# Antibody variants around an exposed leucine of NHP2-like protein 1

A leucine juts from a helix of NHP2-like protein 1, offering an antibody a greasy foothold on a surface rich in charged side chains. Here we compare a series of antibody Fv designs against that site. Every structure and binding effect below is computed, and nothing has been measured.

The target: MTEADVNPKAYPLADAQLTKTLLDLVQQSCNYKQLRKGANEATKTLNRGISEFIVMAADAEPLEIILHLPLLCEDKNVPYVFVRSKQALGRACGVSRPVIACSVTIKEGSQLKPQIQSVQQSIERLLV

The starting design: VH: QVQLVQSGAEVKKPGSSVKVSCKASGYTGKVLTMEWVRQAPGQGLEWMGIILFRNDLTLYNQRFKGRVTITADESTSTAYMELSSLRSEDTAVYYCARGLDKKRPFFELWGQGTLVTVSS VL: DIVMTQTPLSLSVTPGQPASISCRSSQSLVGDFGKTGLHWYLQKPGQSPQLLIYEASNRASGVPDRFSGSGSGTDFTLKISRVEAEDVGVYYCMQNLGIPRTFGQGTKLEIK

Residues are numbered sequentially along each chain, not by an antibody scheme. Antibody residues are marked heavy or light, and all others belong to the target.

That leucine is Leu71. In the starting model, heavy Ile50, Leu52 and Leu59 of CDR-H2 gather around it, while heavy Leu57 lies against Lys9, Leu67 and Pro70. Heavy Arg54 and Asn55 hydrogen-bond to Tyr11. Light Asp32 rests on Gly49, the backbone of light Leu97 hydrogen-bonds to Lys76, and light Arg101 forms a salt bridge with Asp75.

## 1. Heavy R54Y

Predicted affinity is lower with heavy R54Y than in the starting design. The arginine lies against Tyr11 and hydrogen-bonds to both that residue and the backbone of Val128. A rigid tyrosine may lack the reach to do the same, but the variant cannot be placed reliably on the target, so its contacts are unknown.

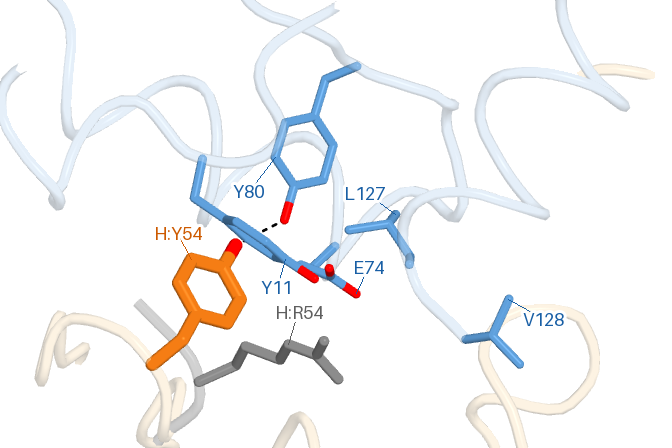
Heavy R54Y near Tyr11 and Val128, with the old side chain in gray, the new one in orange and target residues in blue. Here and below, any dashes link polar atoms that lie close in one sampled model; a bond that most other predictions lack is treated as absent in the text.

## 2. Heavy R54W/N55L

Heavy R54W/N55L gives much lower predicted affinity than the start, and no dependable pose. Besides losing the arginine, this design replaces heavy Asn55, which hydrogen-bonds to the Tyr11 backbone, with a side chain that cannot. Either mutation could be responsible.

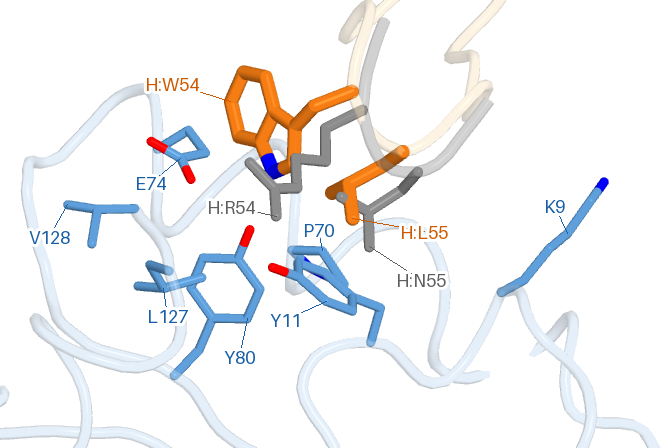
Heavy R54W/N55L laid onto the earlier design's pose, near Lys9, Tyr11 and Val128.

## 3. Heavy L59Y/light R101A

With heavy L59Y/light R101A, predicted affinity is lower, so the starting design stays. Alanine cannot keep the salt bridge from light Arg101 to Asp75, and tyrosine may fit against Leu71 less neatly than heavy Leu59 does. The new pose is too uncertain to confirm either idea.

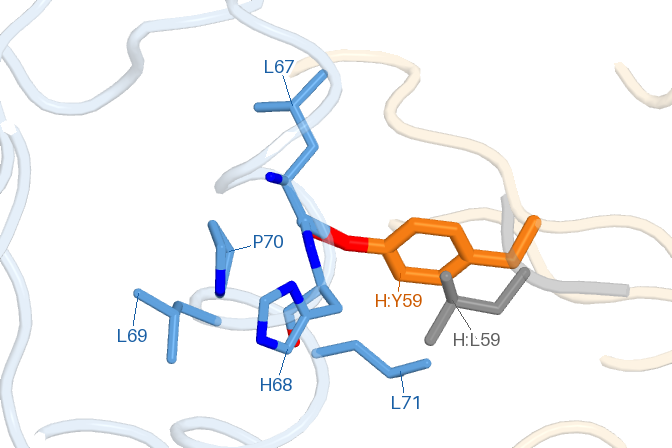
Heavy L59Y beside the target stretch from Leu67 to Leu71.

## 4. Light F33R/G37Y

Light F33R/G37Y has higher predicted affinity and becomes the best design so far. Neither original residue keeps a steady hold on the target. Now light Arg33 rests against Ile106 and light Tyr37 grazes Lys76. Elsewhere, heavy Leu57 reaches Leu71, while heavy Arg54 loses its hydrogen bond to Tyr11. A broader CDR-L1 footprint plausibly helps, though the credit belongs to the pair.

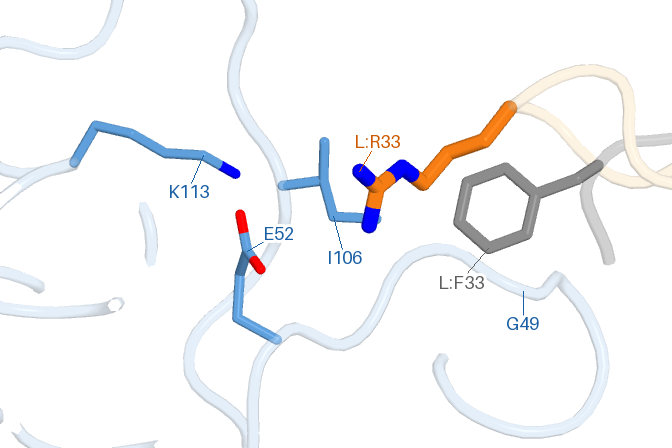
Light F33R with Gly49, Glu52, Ile106 and Lys113.

## 5. Heavy L52R

Heavy L52R leaves predicted affinity far lower than in design 4. There, heavy Leu52 nestles against Pro70, Leu71 and Glu74. Arginine might seem a natural partner for that glutamate, yet no convincing pose emerges. The spot probably favors a compact hydrocarbon over a long, charged side chain.

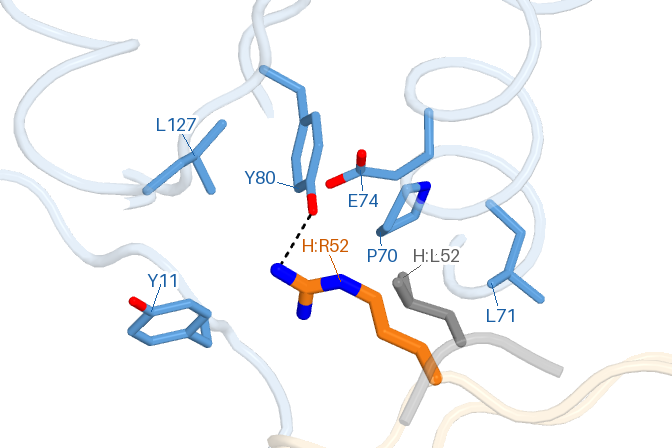
Heavy L52R near Pro70, Leu71 and Glu74.

## 6. Heavy L57I

Predicted affinity is much higher with heavy L57I, and the mutation is carried forward. Both isomers touch Leu67, Pro70 and Leu71, so the new contacts arise at their neighbors: the backbone of heavy Asp56 hydrogen-bonds to Lys9, and heavy Leu59 meets His68. Isoleucine branches closer to the backbone than leucine does, which may settle the loop into a better-fitting shape.

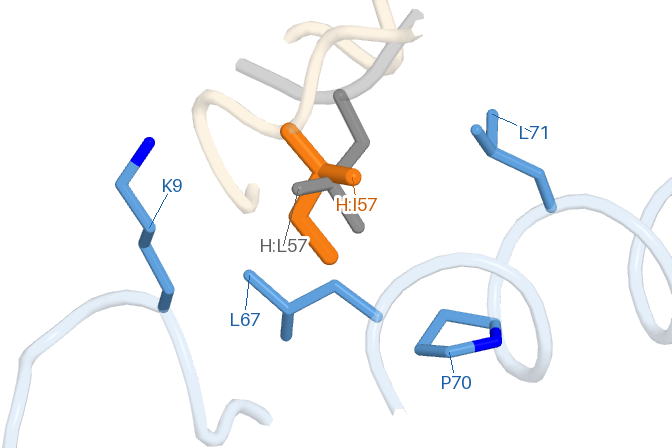
Heavy L57I with Lys9, Leu67, Pro70 and Leu71.

## 7. Light R33E

Reversing a charge with light R33E makes predicted affinity much lower than in design 6. The arginine leans on Ile106, whereas the glutamate lies against Gly49. Glu108 is nearby, so repulsion between the two acids may add to the cost of leaving Ile106.

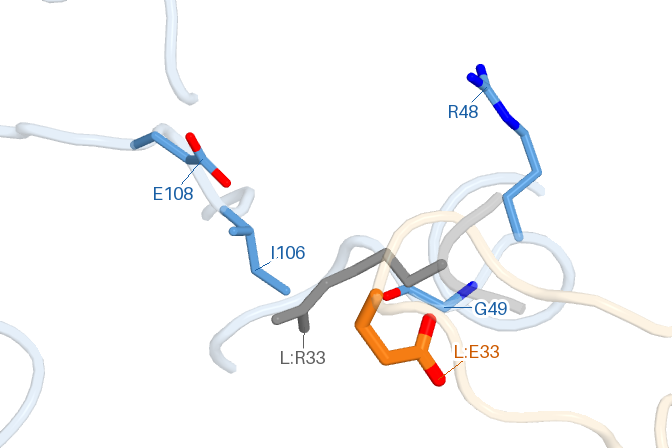
Light R33E among Arg48, Gly49, Ile106 and Glu108.

## 8. Light R33S/Y37W

Light R33S/Y37W leaves predicted affinity about the same, and design 6 remains the best design so far. Light Ser33 gives up Ile106 and only brushes Arg48, while light Trp37 lies on Lys76 as the tyrosine does. Light Ile99 picks up Leu72, and heavy Asn55 loses a hydrogen bond to the Lys9 backbone. The arginine is evidently replaceable in this combination, although gains and losses may be canceling.

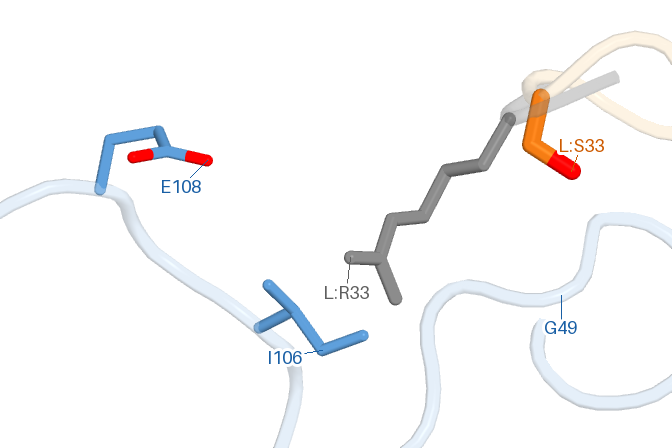
Light R33S with Gly49, Ile106 and Glu108.

## 9. Heavy D56T/light R33G

For heavy D56T/light R33G, predicted affinity is far lower. The backbone hydrogen bond from heavy Asp56 to Lys9 dwindles to a faint touch with threonine. Light Gly33 loses Ile106 and merely skims Arg48 and Gly49, and heavy Leu52 slips off Glu74. Both chains lose contacts, so neither mutation can be singled out.

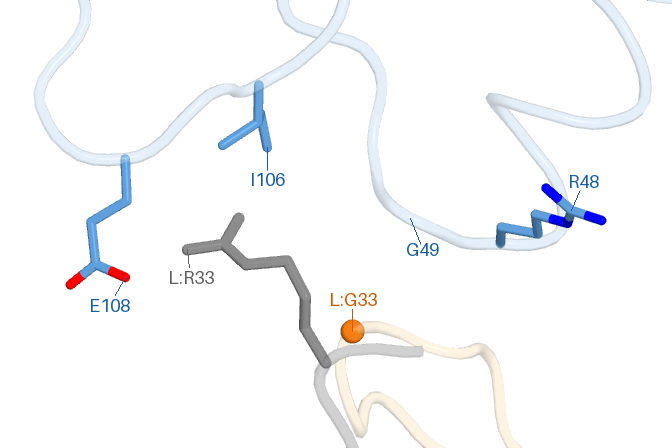
Light R33G near Arg48, Gly49, Ile106 and Glu108.

## 10. Light G98L

Predicted affinity is essentially unchanged by light G98L, which is not kept. The glycine has no lasting contact with the target, while the leucine reaches Asn47. A hydrocarbon laid against a polar amide may simply earn little.

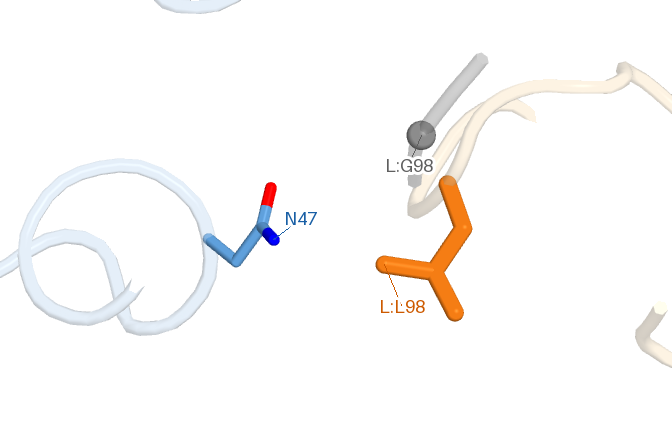
Light G98L beside Asn47.

## 11. Heavy K30W/N55V

Heavy K30W/N55V brings much lower predicted affinity. Heavy position 30 makes no steady contact as either lysine or tryptophan. Heavy Val55 sits against Lys9 and Tyr11, but cannot make the asparagine's hydrogen bonds to their backbones. That loss is the likelier cause, though this pair does not isolate it.

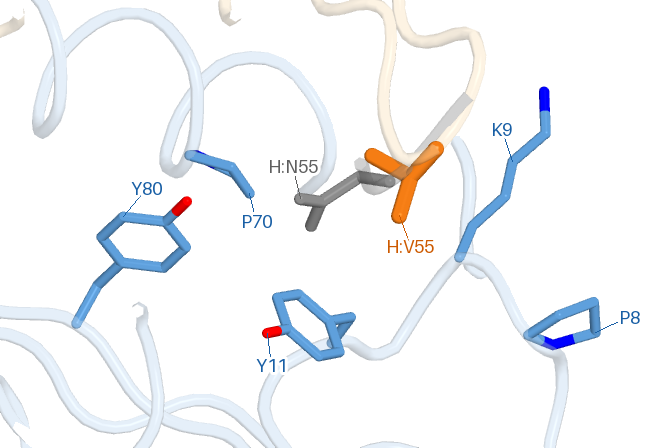
Heavy N55V with Pro8, Lys9, Tyr11, Pro70 and Tyr80.

## 12. Heavy L52E/light D32E

Predicted affinity is far lower for heavy L52E/light D32E, and the model settles on no reliable pose. The heavy mutation puts an acid where leucine meets Pro70, Leu71 and the acidic Glu74. The light mutation lengthens a closely fitted residue: light Asp32 touches Ile50 and holds Arg48 through packing, a salt bridge and a backbone-to-backbone hydrogen bond. Either change could be disruptive.

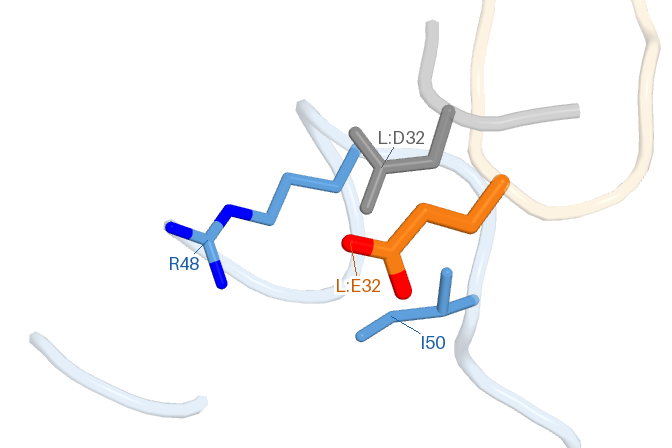
Light D32E next to Arg48 and Ile50.

## 13. Heavy N55P

On its own, heavy N55P yields much lower predicted affinity. Proline touches Lys9, but the packing against Tyr11 and the hydrogen bonds to both backbones are gone. Proline may also distort the loop. Still, the leucine, valine and proline variants all lack the amide and all fare badly, which suggests that those bonds matter.

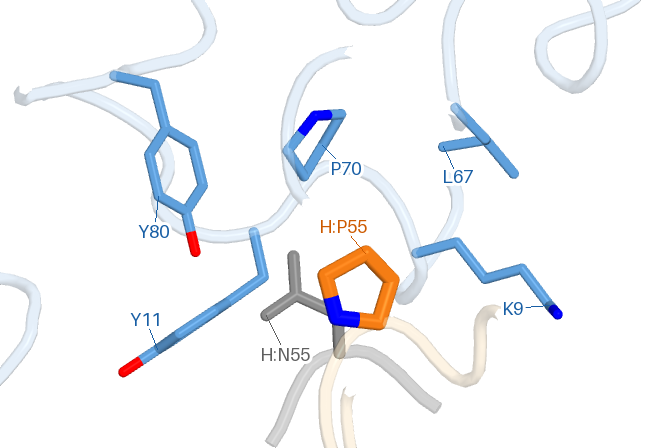
Heavy N55P near Lys9, Tyr11, Leu67 and Pro70.

## 14. Light G31D/I99L

With light G31D/I99L, predicted affinity is higher than in design 6, making this the best design so far. Light Gly31 hardly reaches Asn47 and Arg48, whereas the aspartate settles against Arg48 and Gly49, where its charge may suit the arginine. Light Leu99 keeps the isoleucine's contact with Leu71. Light Arg33 gains Gly49, while heavy Leu52 leaves Leu71 and heavy Leu59 leaves His68. Either mutation, or both, could supply the gain.

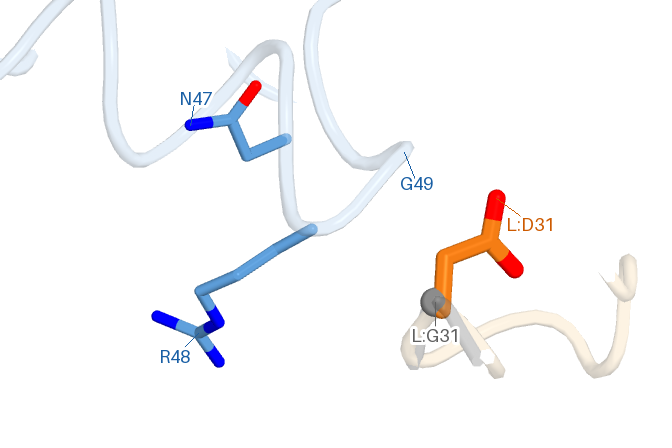
Light G31D with Asn47, Arg48 and Gly49.

## 15. Light N96L

Light N96L roughly matches design 14 in predicted affinity and is not carried forward. Asparagine and leucine alike make only glancing contact with Asp75 and Lys76, so the position is probably too peripheral to matter much. Heavy Leu52 regains Leu71 without evident benefit.

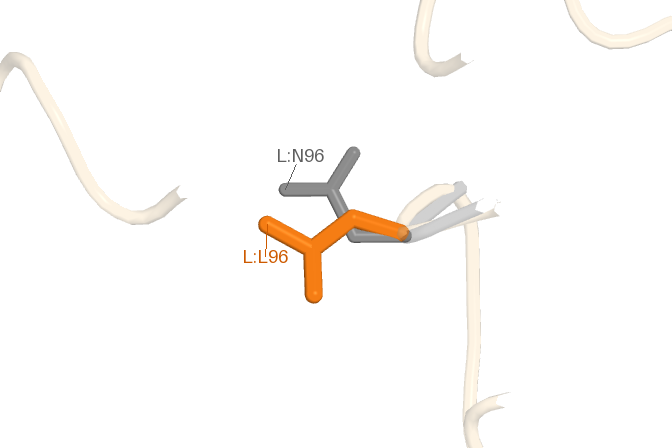
Light N96L, with no target residue close enough to be drawn.

## 16. Heavy R54V/light Y37Q

Predicted affinity is much lower with heavy R54V/light Y37Q. Heavy Val54 still meets Tyr11, but light Gln37 loses the tyrosine's contact with Lys76. Heavy Asp56 also loses a salt bridge to Lys9, and light Asp31 leaves Arg48 and Gly49, although light Asp32 gains Gly49. The larger original side chains may help seat their loops, but their separate effects are unresolved.

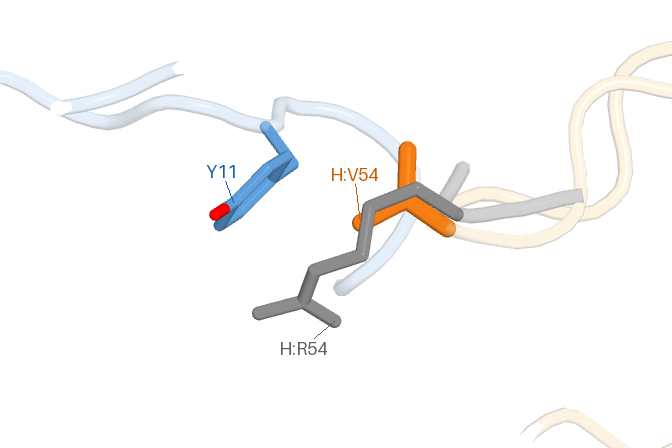
Heavy R54V beside Tyr11.

## What the predictions favor

Design 14 is the best overall, with much higher predicted affinity than the start and a confidently modelled interface. It carries heavy L57I and light G31D/F33R/G37Y/I99L.

Its sequence: VH: QVQLVQSGAEVKKPGSSVKVSCKASGYTGKVLTMEWVRQAPGQGLEWMGIILFRNDITLYNQRFKGRVTITADESTSTAYMELSSLRSEDTAVYYCARGLDKKRPFFELWGQGTLVTVSS VL: DIVMTQTPLSLSVTPGQPASISCRSSQSLVDDRGKTYLHWYLQKPGQSPQLLIYEASNRASGVPDRFSGSGSGTDFTLKISRVEAEDVGVYYCMQNLGLPRTFGQGTKLEIK

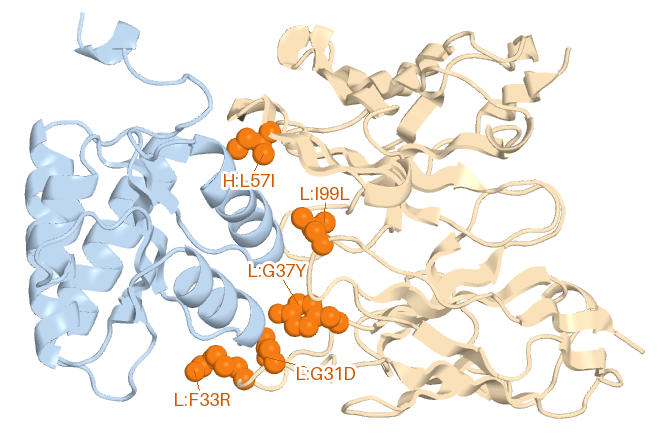
The whole final complex, with the target in pale blue, the antibody in pale orange and side chains that differ from the start as orange spheres.

At the center, the predictions favor aliphatic side chains over Leu67, Pro70 and Leu71, supplied by heavy Ile50, Leu52, Ile57 and Leu59 and by light Leu99. Shape matters here, as isoleucine at heavy 57 gives the only gain traced to a single mutation.

Around Lys9 and Tyr11, they favor polar residues: heavy Asn55 to bond with the target backbone, heavy Asp56 to pair with Lys9, and heavy Arg54 to lie along Tyr11.

Elsewhere, the best model matches opposite charges. Light Asp31 and Asp32 meet Arg48, light Arg101 pairs with Asp75, and heavy Lys102 with Glu74. Light Arg33 pairs with Glu108, though serine is tolerated there alongside light Trp37. Lys76 takes an aromatic ring from light 37 and a backbone hydrogen bond from light Leu97.

The predictions argue against a charge at heavy 52, tyrosine at heavy 54, a nonpolar residue at heavy 55 and glutamate at light 33. Adding leucine at light 96 or 98 brings no predicted benefit.